User: The target is an HMA domain-containing protein from bacteria: MKPFISLLTSLLLFAVSPGWAGAPQVVEIEVTGMTCPFCVYGTEKKLNKLQGVESADVSLKNKRARIFMKQGKSADLKAIRKAIVDAGFTPGEVIFQPDGSAK
The starting antibody Fv, with its heavy (H:) and light (L:) chains each numbered sequentially, is: VH: QVQLVQSGAEVKETGESLNISCKVSGNSFTDYIISWVRQMPGNGLEWMGRILLENSLINYRPSFQGHVTISADKSTSTAYLQWRSLKASDTAMYYCAREIYMDDPDTSGYFGTDIWGQGTMVTVSS VL: EIVMTQSPLTLPVTPGAPASISCRSSQSILQANGNTVLDWYLQKPGQSPQLLIYLVSNRASGVPDRFSGSGSGTDFTLKISRVEAEDVGVYYCMQNLDLMDFGQGTRLEIK

Predicted starting complex, target first:
């Protein structure tokens, strides 16, 4: 008469996180000096041309860039900072980067 | 040989709407940025705003935001400057100008303005 | 917004004489990459503006070498080594760091 089956079985199916191994690297870095939407366009254009970069998302409101690396490619912080300077703006503190990826 | 061809002169009354255009010759897709510049009679140049034709990214001078609308039609390579309700103080010559993003090492971070339309004279009587 | 201030506002010049136009920005327009986006335009009577000088000192295509630009920081200069009749018009400096800000213009006249 009593239903035993429900809750425990469904929780076990989601205990594994298969995405952490080999996940593409993401870097988040502050950018100052951007004051208009076209500053964002110029900065994204420079970042997207970097070797190994899949895409870049630059936020004027948050004054940050998020750089998504292609699968199997490591972030090059020196190249990222240089691209921001070349676009005319100032790179700041790295807010997020993959473990073991200093500079 | 890229050219910017603007729509013809307009004579309007206060309170009327208006849409003027700036067409990029060649009618091909490209990353053109079109700026609008006002020149009131006897006065200098005043930048109003710019639009990227590809995706309609827009940047207004704050004093013009809400007073004009800048838009584009990618399929015709045309930018527009629009008024909902004209004022006598809108009487001016209006230019469009093309900017391109310079991306080589010696000009990085530069938006170069290299060609201008012929201008559209707008006359608003009260 | 950056205020661009030109002087003089009217410049009468004897044909063949040199001319010099000053432009000052209300704040630095130097980018982190070392570029200064300071351009000069000429608007001849009845015509659209045309680019003369870009990035402080670079002549645009077709601009005669009697035109030269210089400056740094907040102070910029356009020079014409020998003024010709075809040089008549209004000269504008412009900065494009964020917004486009034009100077008020300098009317060059032959006296």

Advisor: All structures and outcomes here are computed predictions, not measurements.

User: What does H:R50E do?

Advisor: It is predicted to bind far worse. In the starting template, H:Arg50 in CDR-H2 lies against Phe38 on a target helix, and the mutant cannot be placed reliably. An aromatic face suits a long, positively charged neighbor, so a shorter acid probably makes a poor partner.

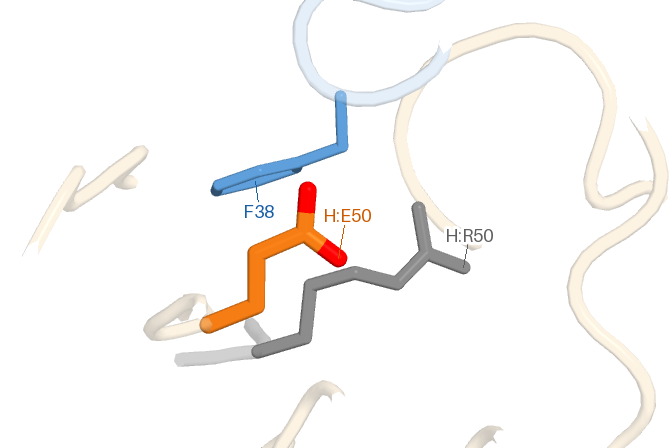
H:R50E beside target Phe38, with the old side chain in gray, the new one in orange and target residues in blue. The close-ups each come from a single predicted structure, whose polar contacts are dashed; the description keeps to bonds found in a majority of the models.

User: And H:F111Y?

Advisor: This mutant underperforms in silico. H:Phe111 in CDR-H3 nestles against target Phe38 and Tyr41. Tyrosine adds only a hydroxyl, yet no dependable pose emerges, suggesting that this aromatic cluster has little room for a polar tip.

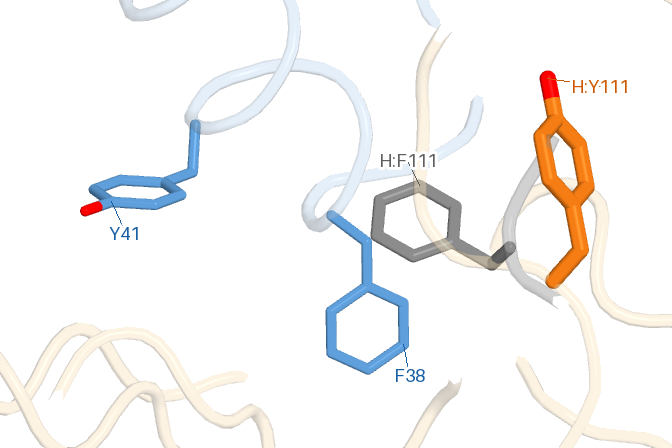
H:F111Y with target Phe38 and Tyr41.

User: How about H:L57I + H:G109L?

Advisor: The pair is predicted to bind worse. H:Leu57 in CDR-H2 covers target Pro37 and Phe38, while H:Gly109 in CDR-H3 just grazes target Asp86 and Ala87. Moving the branch point could spoil the first fit, and adding a side chain could crowd the second, but the mutant's placement is uncertain and neither effect is isolated.

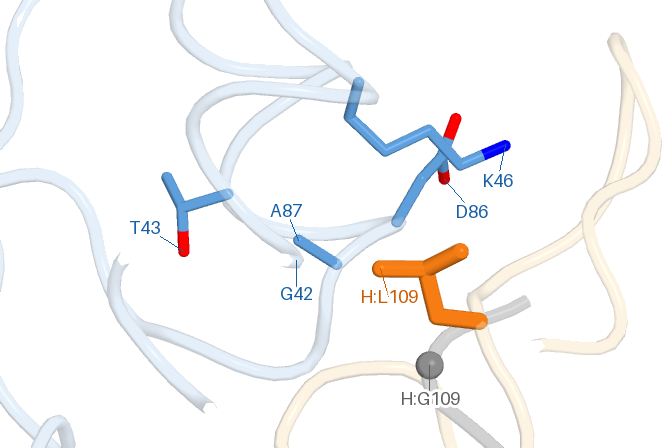
H:G109L among target Gly42, Thr43, Lys46, Asp86 and Ala87.

User: What happens with H:R50V + H:I51L + H:I58L + L:D98L?

Advisor: It underperforms the template in silico, with no trustworthy pose. H:Ile51 and H:Ile58 only skim the target around Phe38. The other substitutions look more disruptive: valine lacks the reach of H:Arg50 toward that ring, and leucine cannot make the hydrogen bond from L:Asp98 in CDR-L3 to target Thr35. Any of the four could contribute.

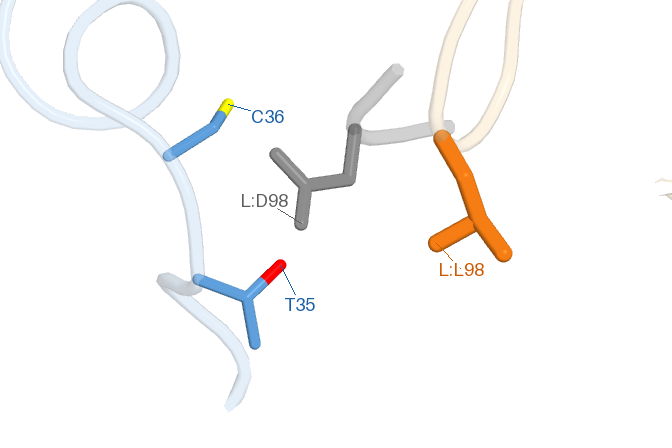
L:D98L next to target Thr35 and Cys36.

User: What about H:R50F?

Advisor: Predicted binding is worse. A ring might in principle stack with target Phe38 where H:Arg50 rests, but the model finds no convincing arrangement. Taken with the glutamate result, this suggests that the position needs positive charge or a long, flexible chain more than hydrophobic bulk.

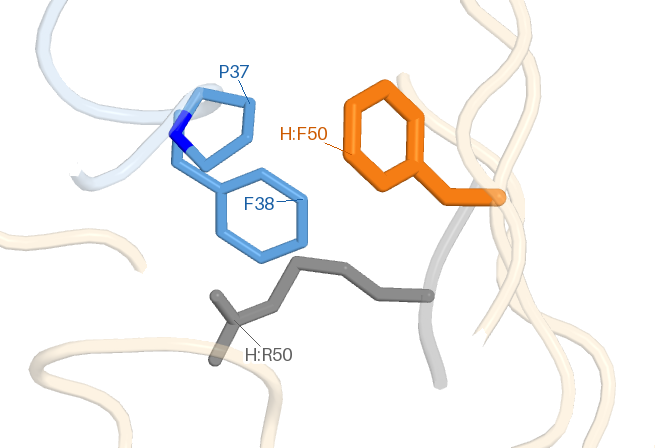
H:R50F near target Pro37 and Phe38.

User: How does H:Y101H + H:G109P + L:L97E + L:D98F fare?

Advisor: It is predicted to bind worse, and its contacts cannot be read reliably. H:Tyr101 in CDR-H3 lies over target Gly42 and Lys45, where histidine would offer less surface. Proline restricts the backbone at H:Gly109, and phenylalanine removes the L:Asp98 hydrogen bond to target Thr35. L:Leu97 has no consistent target contact to lose. These effects cannot be separated.

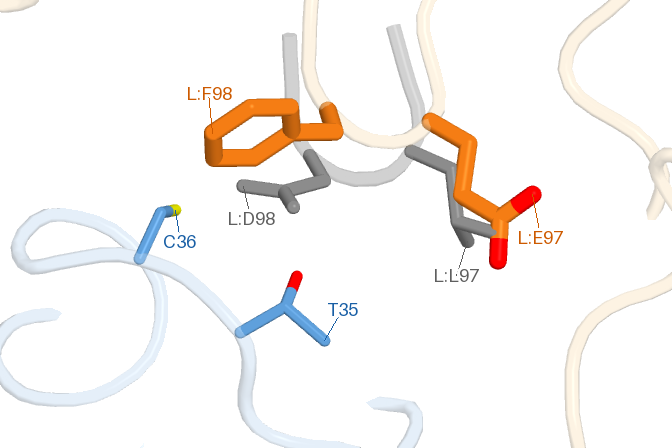
L:D98F and L:L97E with target Thr35 and Cys36.

User: And H:I33Y?

Advisor: This one underperforms by a wide margin in silico. H:Ile33 in CDR-H1 is another side chain pressed against target Phe38. The mutant has no credible pose, perhaps because the much larger tyrosine takes up space that the target's ring needs.

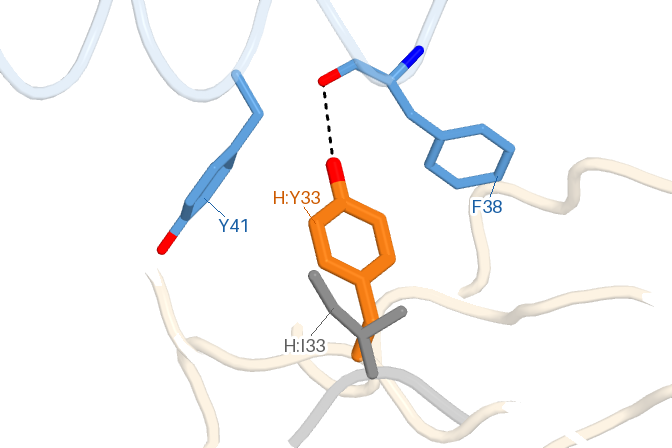
H:I33Y beside target Phe38 and Tyr41.

User: What does H:E99D + L:Q31R do?

Advisor: Predicted binding is about the same, so the template stays. Neither acid at H:99 touches the target consistently. In CDR-L1, L:Gln31 rests against target Gly88, whereas the arginine only brushes Gly88 and Phe89. Nearby, L:Asn33 stops packing against target Asp86.

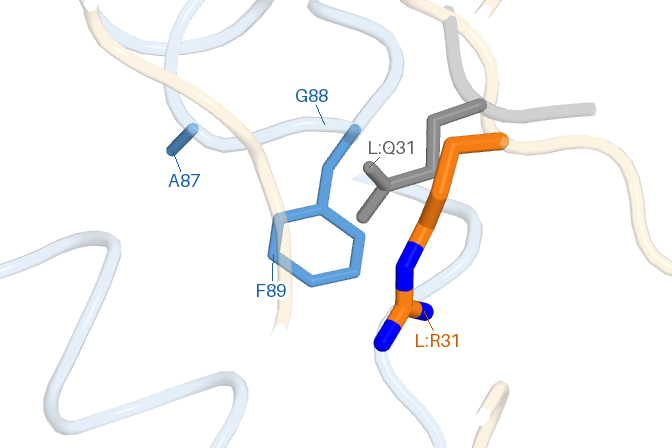
L:Q31R near target Ala87, Gly88 and Phe89.

User: How about H:L52V?

Advisor: The mutant is predicted to bind worse. H:Leu52 in CDR-H2 spans target Phe38 and Tyr41, and with valine the placement becomes uncertain. Valine is still hydrophobic, but it is probably too short to reach both rings.

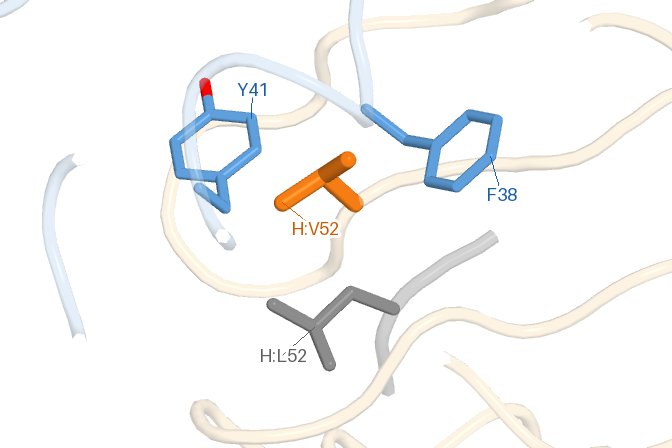
H:L52V with target Phe38 and Tyr41.

User: What comes of H:G112L + L:Q31R + L:V37L + L:L99I?

Advisor: It strongly outperforms the template in silico, and all four substitutions carry forward. L:Arg31 now lies against both Gly88 and Phe89 in the target loop, extending the glutamine's contact, although L:Asn33 again loses its packing against target Asp86. The other three positions make no regular target contact before or after. Since L:Q31R brings no gain alongside H:E99D, it cannot simply take the credit. The larger or reshaped hydrophobic side chains may brace the binding loops, but the contacts do not establish that.

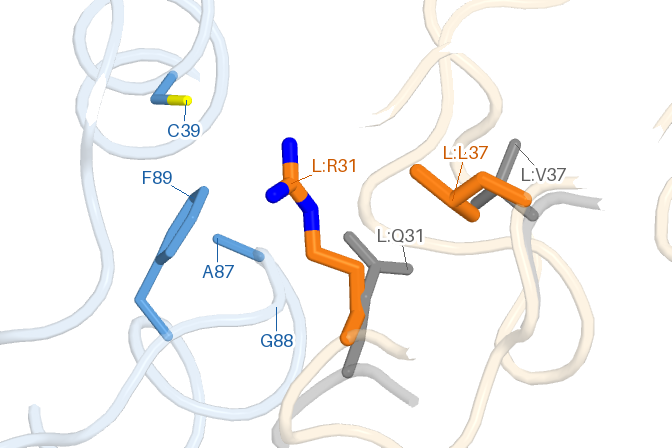
L:Q31R and L:V37L with target Cys39, Ala87, Gly88 and Phe89.

User: What about H:I33S + H:I51P + H:G109S + L:N33F?

Advisor: Against the new template, it is predicted to bind far worse, and no reliable complex forms. L:Asn33 in CDR-L1 hydrogen-bonds to the backbone of target Asp86 and sits against Val85 and Gly88, and a phenylalanine side chain cannot supply that bond. Serine at H:33 offers less surface to target Phe38, proline may distort CDR-H2, and H:Gly109 gains a side chain close to the target. No single culprit is identified.

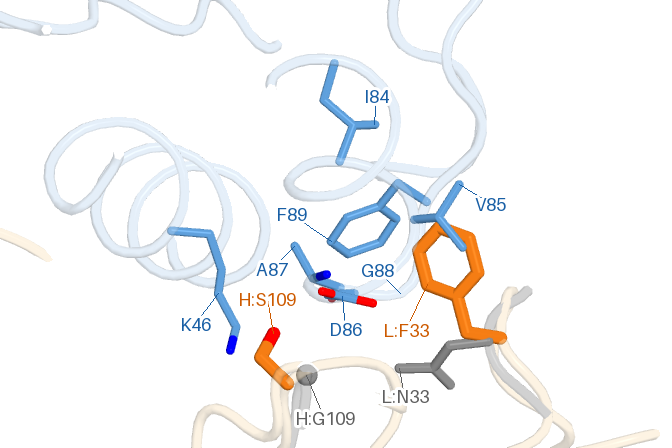
L:N33F and H:G109S, laid onto the template's pose, with target Lys46 and Ile84 through Phe89.

User: And L:L30V?

Advisor: It is predicted to bind better and becomes the template. Neither leucine nor valine at this CDR-L1 position engages the target consistently, and the differences appear in CDR-H3. The backbones of H:Asp104 and H:Thr107 gain hydrogen bonds to target Lys46, and H:Asp103 gains packing against target Lys49. In exchange, H:Asp103 loses its salt bridge to Lys46, and H:Ser108 its hydrogen bonds to Lys46 and the target Asp86 backbone. The benefit seems indirect, and the contacts do not show how it is transmitted.

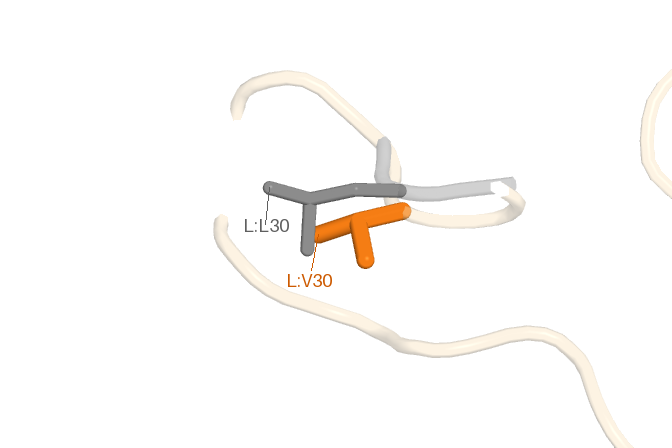
L:L30V, with no target residue close enough to be drawn.

User: How does L:R31N + L:D98I do?

Advisor: It underperforms badly in silico, leaving the pose unresolved. Asparagine probably falls short of the contact L:Arg31 makes with target Gly88 and Phe89. Isoleucine cannot replace the hydrogen bond from L:Asp98 to target Thr35, beside its contact with Cys36. Every mutant with a hydrophobic residue at L:98 does worse, although always with other substitutions present.

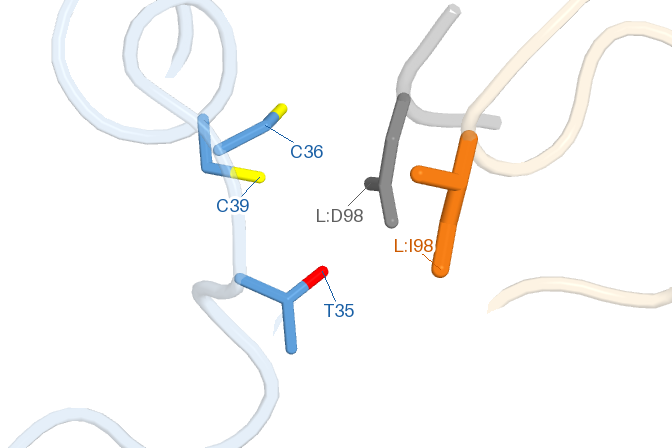
L:D98I near target Thr35, Cys36 and Cys39.

User: What happens with H:I33E + H:L52I + H:G109M + L:R31N?

Advisor: Predicted binding is far worse, with no dependable placement. In this template, H:Gly109 makes a main-chain hydrogen bond with the backbone of target Asp86, a close approach that methionine could obstruct. Glutamate puts a charge where H:Ile33 meets target Phe38, isoleucine reshapes the H:Leu52 contact with Phe38 and Tyr41, and the reach of L:Arg31 is lost. All are plausible causes, and none is isolated.

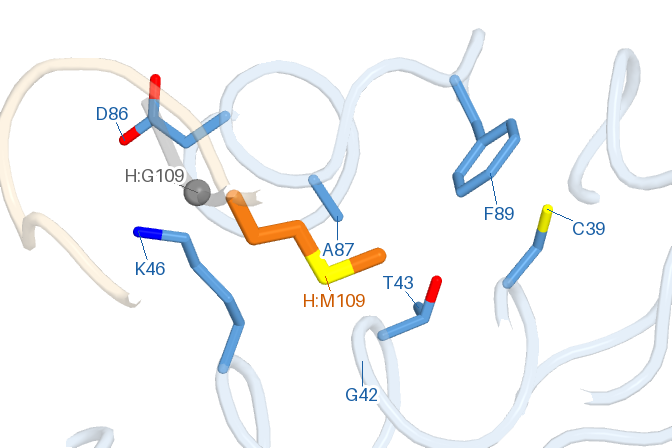
H:G109M among target Cys39, Gly42, Thr43, Lys46, Asp86, Ala87 and Phe89.

User: How about H:R50K + H:N59T?

Advisor: The pair outperforms the template in silico, and both substitutions are kept. These CDR-H2 positions both contact target Phe38 before and after. Lysine retains the long chain and positive charge that glutamate, valine and phenylalanine lack, while threonine offers a methyl group to the ring. A snugger fit is plausible, but the contact partners are unchanged and neither substitution is tested alone.

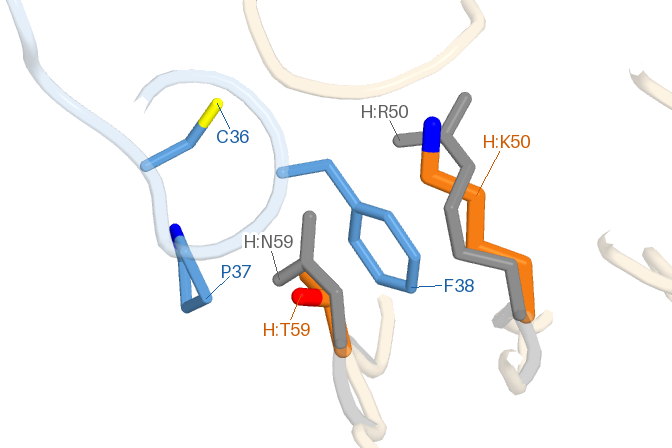
H:N59T and H:R50K with target Cys36, Pro37 and Phe38.

User: Which design is best overall, and what does this target want from a binder?

Advisor: The best carries H:R50K + H:N59T + H:G112L + L:L30V + L:Q31R + L:V37L + L:L99I. It is predicted to bind far better than the start, with a confidently modelled interface.

Its sequence is: VH: QVQLVQSGAEVKETGESLNISCKVSGNSFTDYIISWVRQMPGNGLEWMGKILLENSLITYRPSFQGHVTISADKSTSTAYLQWRSLKASDTAMYYCAREIYMDDPDTSGYFLTDIWGQGTMVTVSS VL: EIVMTQSPLTLPVTPGAPASISCRSSQSIVRANGNTLLDWYLQKPGQSPQLLIYLVSNRASGVPDRFSGSGSGTDFTLKISRVEAEDVGVYYCMQNLDIMDFGQGTRLEIK

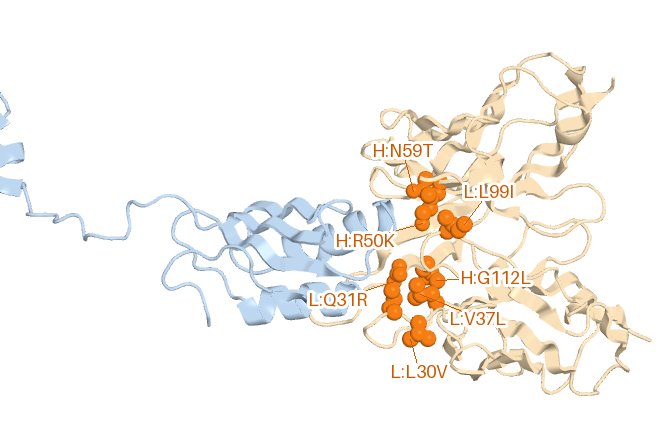
The whole final complex, with the target in pale blue, the binder in pale orange and side chains that differ from the start as orange spheres.

The predictions favor a closely fitted pocket around target Phe38 and its neighbors Pro37 and Tyr41. It uses aliphatic H:Ile33, H:Leu52 and H:Leu57, aromatic H:Phe111, small H:Thr59 and a long, positive side chain at H:50. Along the same target helix, H:Tyr101 covers Gly42, acidic H:Asp31 and H:Asp103 pair with Lys45 and Lys49, and the CDR-H3 backbone hydrogen-bonds to Lys46.

The target stretch from Val85 to Phe89 appears to want backbone hydrogen bonds, supplied by H:Gly109, L:Ala32 and L:Asn33, with L:Arg31 lying alongside. Target Thr35 has a polar partner in L:Asp98. Hydrophobic adjustments just outside the contact surface are also worth exploring, as L:L30V shows.

The predictions argue most directly against an acid or ring at H:50, tyrosine at H:33 or H:111, and a shorter side chain at H:52. On weaker evidence, from combined substitutions only, they also favor keeping glycine at H:109 and avoiding hydrophobic replacements for L:Asn33 and L:Asp98.